# Shaping a minibinder against a putative cell wall hydrolase

The binder covers a mostly helical surface where tyrosines and small hydrophobic side chains lie among lysines, with a loop along one edge. The target is a putative cell wall hydrolase from a viral metagenome, and the binder is an 83-residue minibinder that meets it with two helices and their connecting loop.

Target: MLQPGTILADELDDISVAKTIAGEAIGEGYVGMYAVACVIQNRMIKSSMSKRPILRPVEVTRVGFYGKDNKVALRGYLKAKKALLKLVYTLNRLELKDITGGATHFENVEAYGRPRWSKNMIITCKIGRHTFFKIRERS

Starting binder: MSRERRRLLRSFKILMDMIEEFLEELQRAGGSSGPEVTIRVLQLFQKAVDAYEAHEAKDPKEAEKEFRKIEKELRELKEEAKR

All structures and binding effects here come from computer modelling rather than measurement. Every edit is in the binder, and each mutant is built on and compared with the running best.

## M to E at position 16, E to L at 20, Q to N at 27, P to I at 35

Problem: What do three edits in helix 1 and one in helix 2 do?

Solution: The mutant is predicted to bind more tightly and becomes the running best, carrying all four forward. L20 trades a salt bridge with target K86 for packing against target K82 and A83. N27 keeps the hydrogen bond to target Y34, adds one to the target's K97 backbone, and nestles against its T90, E95 and L96. E16 and I35 only graze the target. No single edit can take the credit.

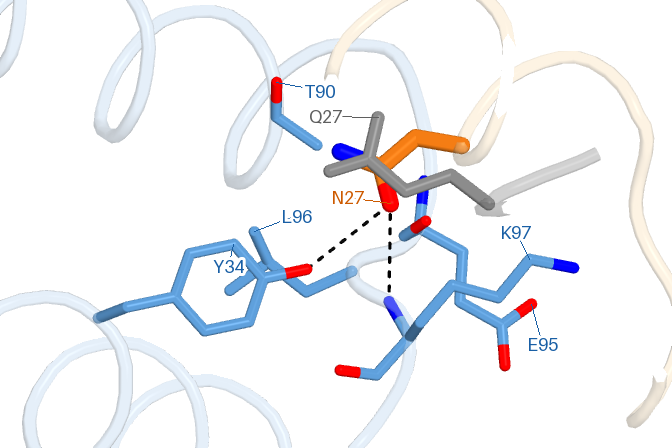
Q to N at position 27 near target Y34, T90 and K97, with the old side chain gray, the new orange and target residues blue. The close-ups each come from a single predicted structure, whose polar contacts are dashed; some don't hold up in repeat predictions, and the text doesn't count them.

## L to Y at position 20, E to S at 24, N to S at 27, V to G at 49

Problem: How does one larger side chain with three smaller ones fare?

Solution: Predicted binding is about the same, so the running best stands. Y20 shifts onto target K86, S24 loses the salt bridge there, and S27 hydrogen-bonds to the target's E95 backbone instead of its Y34. Position 49 makes no steady contact either way. Gains and losses may cancel.

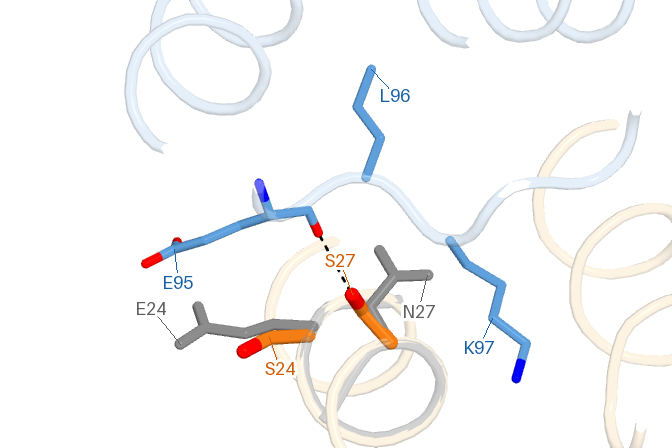
N to S at position 27 and E to S at 24, with target E95, L96 and K97.

## E to M at position 16, L to I at 20, Q to R at 43, E to R at 53

Problem: What follows from two edits in each helix?

Solution: Binding is predicted to be far weaker, with no reliable placement of the binder. R53 puts a positive charge where glutamate paired with target K79, and I20 reshapes the side chain that lay against target K82 and A83. Either could contribute.

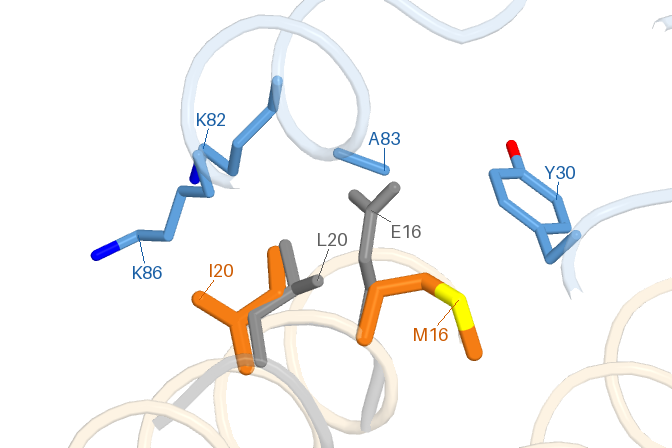
L to I at position 20 and E to M at 16, with target Y30, K82, A83 and K86.

## D to V at position 17, N to H at 27, Q to K at 43, F to L at 45

Problem: Does this set, spanning both helices, change the picture?

Solution: The prediction hardly moves. V17 gives up a salt bridge with target K82, while H27 hydrogen-bonds to target Y34 and T90. K43 only brushes target V31, as glutamine did, and L45 keeps target Y30 but leaves A83. None is kept.

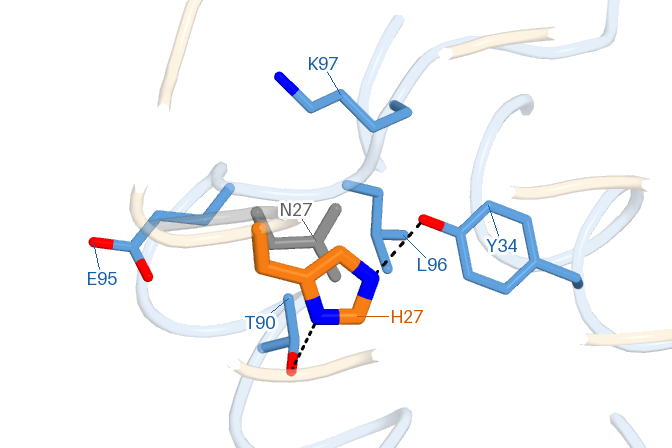
N to H at position 27, with target Y34, T90 and K97.

## L to A at position 26

Problem: What happens when a leucine late in helix 1 shrinks?

Solution: The mutant is predicted to bind far more weakly. The L26 backbone hydrogen-bonded to target K97, which A26 scarcely reaches. Alanine has the same backbone atoms, so leucine's side chain may help hold the helix end in position.

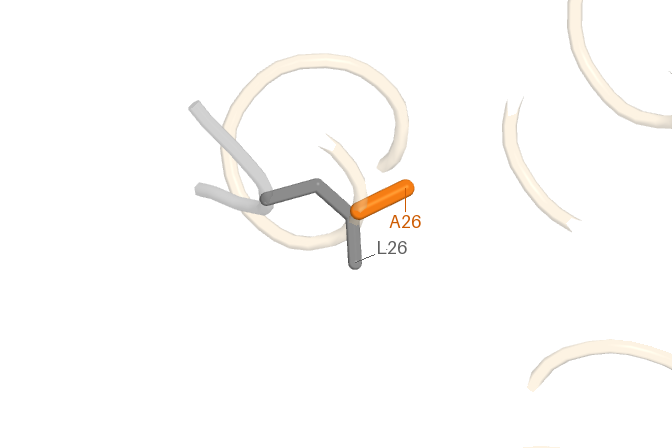
L to A at position 26.

## L to I at position 20, R to N at 28, L to T at 42, Q to D at 43

Problem: How do an isomer swap and three smaller polar residues fare?

Solution: Much weaker binding is predicted, and the binding arrangement becomes uncertain. R28 lay against target L94, and L42 against target Y34 and I99, so shortening them plausibly costs packing. I20 appears again, but never alone, leaving its role unresolved.

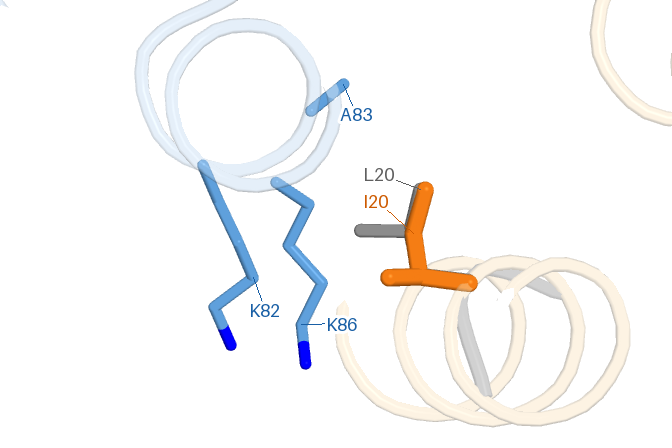
L to I at position 20, with target K82, A83 and K86.

## A to S at position 29

Problem: What does a hydroxyl at the end of helix 1 do?

Solution: Predicted binding is essentially unchanged. Alanine only skimmed target K97, whereas serine hydrogen-bonds to it through backbone and side chain. Binder L26 loses its own bond to that lysine, suggesting an even trade.

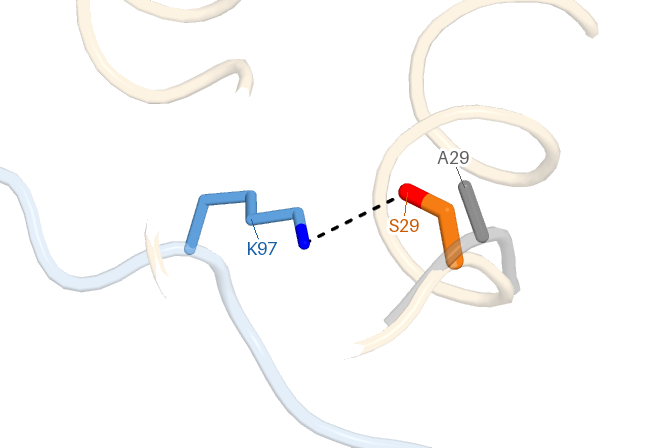
A to S at position 29, with target K97.

## E to D at position 53

Problem: Does the length of this helix 2 acid matter?

Solution: The mutant is predicted to bind about as well. Both acids form a salt bridge with target K79, whose flexible side chain probably accommodates the difference.

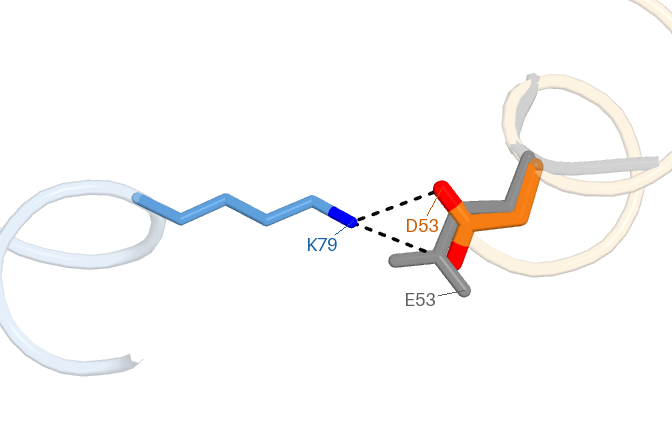
E to D at position 53, with target K79.

## N to F at position 27

Problem: What does a phenyl ring do late in helix 1?

Solution: It is predicted to bind much more weakly, with no dependable docking. Asparagine hydrogen-bonded to target Y34 and the K97 backbone. Serine and histidine, tolerated in combinations, also made hydrogen bonds, which phenylalanine's bulky side chain cannot.

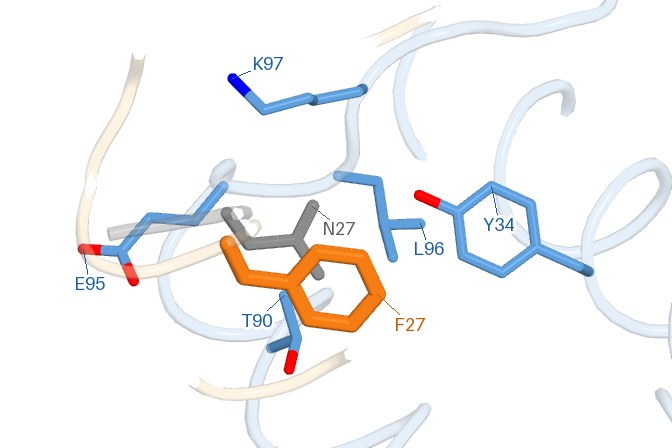
N to F at position 27, with target Y34, T90 and K97.

## Q to L at position 46

Problem: How does leucine compare with glutamine midway along helix 2?

Solution: Predicted binding weakens sharply, and no convincing complex emerges. Q46 hydrogen-bonded to the backbone of target Y30. Leucine's side chain cannot, and may bury that polar group without a partner.

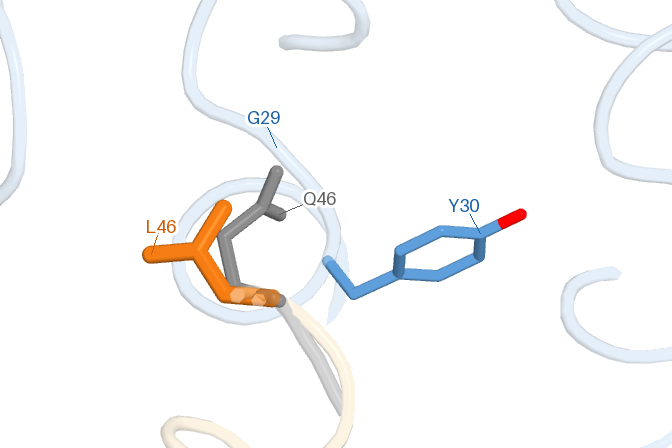
Q to L at position 46, with target G29 and Y30.

## E to D at position 24, R to Y at 28, A to R at 29, Q to H at 46

Problem: What comes of reworking late helix 1 along with one helix 2 residue?

Solution: This mutant is predicted to bind far more weakly, and its placement is uncertain. The original residues contacted target K86, L94, K97 and Y30, respectively. Losing Q46 is a suspect given the previous mutant, though R29 might also repel target K97.

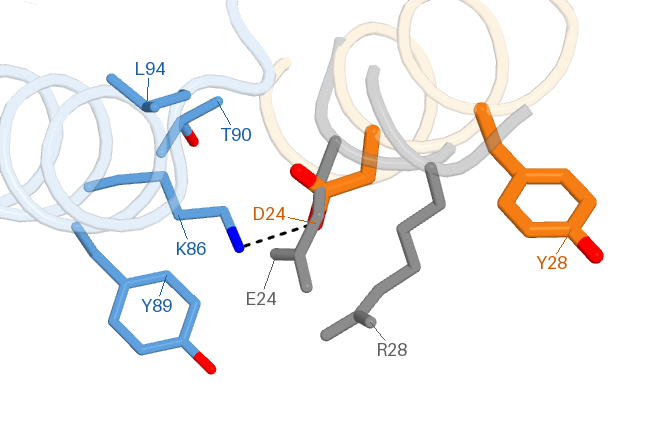
E to D at position 24 and R to Y at 28, with target K86, Y89, T90 and L94.

## I to S at position 39

Problem: What does a small polar residue do early in helix 2?

Solution: The prediction is for much weaker binding, without a trustworthy arrangement. I39 rested against target I99, a hydrophobic pairing that serine is probably too short and polar to replace.

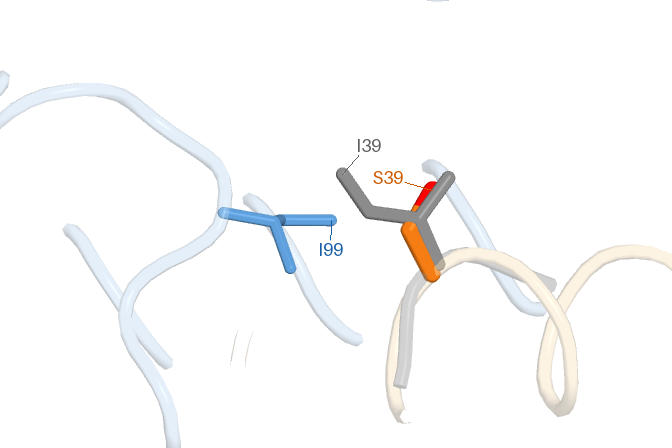
I to S at position 39, with target I99.

## F to Y at position 45

Problem: Does a hydroxyl on this helix 2 ring make a difference?

Solution: Predicted binding stays level. Both rings sit against target Y30 and A83, and the hydroxyl finds no new target partner.

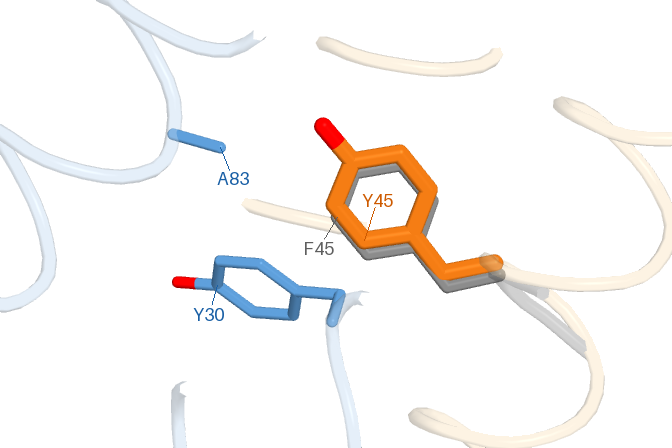
F to Y at position 45, with target Y30 and A83.

## F to L at position 45

Problem: What about leucine here, on its own?

Solution: The mutant is predicted to bind more tightly and becomes the running best. L45 keeps target Y30 and releases A83, while binder L23 and Q46 gain packing against target Y34 and Y30, respectively. The smaller side chain may let the helices settle closer. Its earlier companion edits apparently masked this benefit.

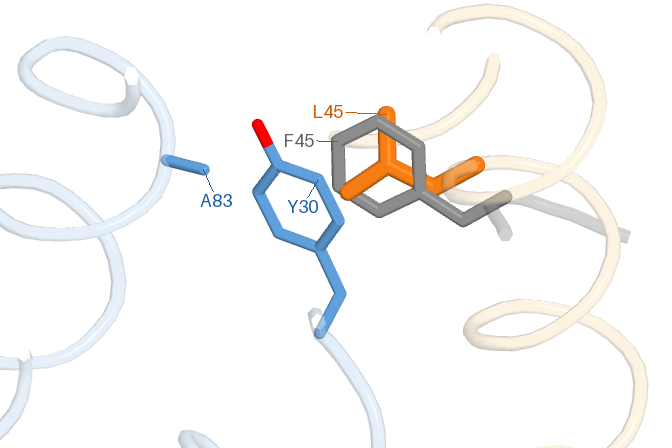
F to L at position 45, with target Y30 and A83.

## L to Q at position 42

Problem: How does an amide fare at this helix 2 position?

Solution: Binding is predicted to be far weaker, and the binder docks differently. L42 lay against target Y30, V31 and Y34, but Q42 retains only V31. This hydrophobic patch seems poorly suited to a polar side chain.

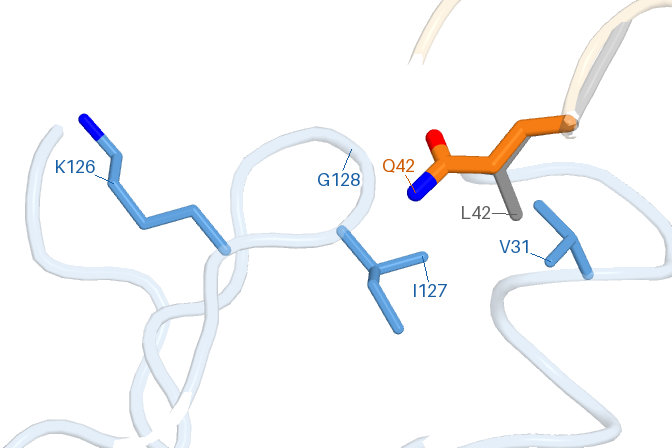
L to Q at position 42, with target V31, K126, I127 and G128.

## L to W at position 20, G to T at 30, L to V at 42, L to V at 45

Problem: What do a large ring and three beta-branched residues do together?

Solution: They are predicted to bind more weakly. W20 keeps target A83 and K86 but loses K82, and T30, in the binder's loop, loses glycine's backbone hydrogen bond to target K97. Both valines keep the leucines' partners, perhaps less snugly. The cause is not isolated.

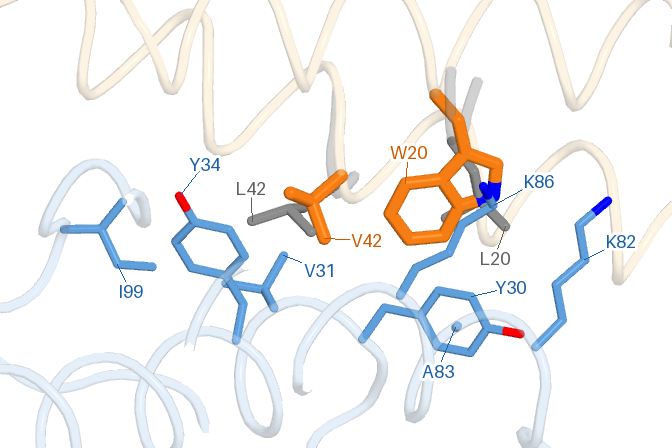
L to V at position 42 and L to W at 20, with target Y30, V31, Y34, K82, A83 and K86.

## L to F at position 20

Problem: How does phenylalanine alone compare at this helix 1 site?

Solution: Weaker binding is predicted. Both residues lie against target K82, A83 and K86, so the contacts do not explain the difference.

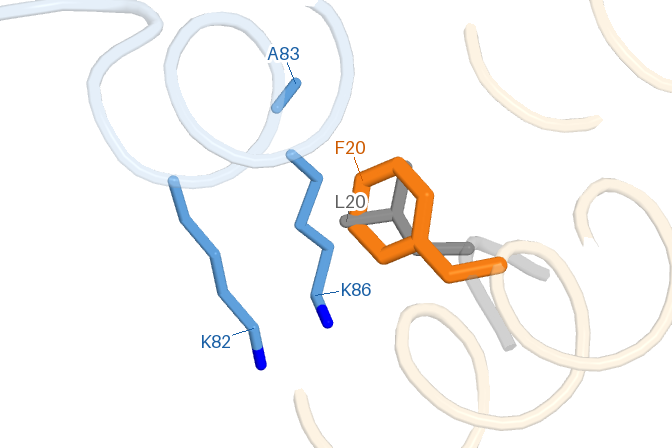
L to F at position 20, with target K82, A83 and K86.

## What this target wants

The best design overall carries the first mutant's four edits plus F to L at position 45. It is predicted to bind far more tightly than the start, with a confidently modelled interface.

Final binder: MSRERRRLLRSFKILEDMILEFLEELNRAGGSSGIEVTIRVLQLLQKAVDAYEAHEAKDPKEAEKEFRKIEKELRELKEEAKR

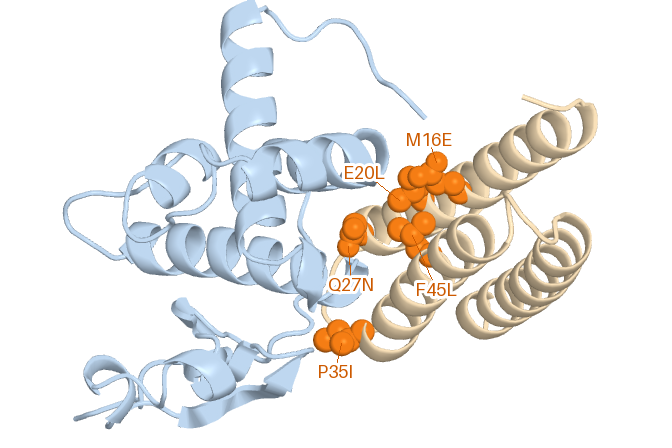
The final complex, with the target pale blue, the binder pale orange and side chains that differ from the start as orange spheres.

The predictions favor aliphatic side chains on the binder: L42 on target Y30, V31 and Y34, I39 on target I99, and L45 on target Y30. Leucine also suits position 20, against target K82, A83 and K86, and position 26, near the binder's loop.

Around that packing, they favor hydrogen-bonding side chains: N27 for target Y34 and the K97 backbone, and Q46 for the target's Y30 backbone. The binder's loop holds target K97 through backbone hydrogen bonds. Acids at binder positions 16, 17, 24 and 53 pair with target lysines, though those at 17 and 24 can be lost in combinations with little predicted change.

The predictions argue against polar residues at 39 and 42, hydrophobic replacements at 27 and 46, alanine at 26 and phenylalanine at 20.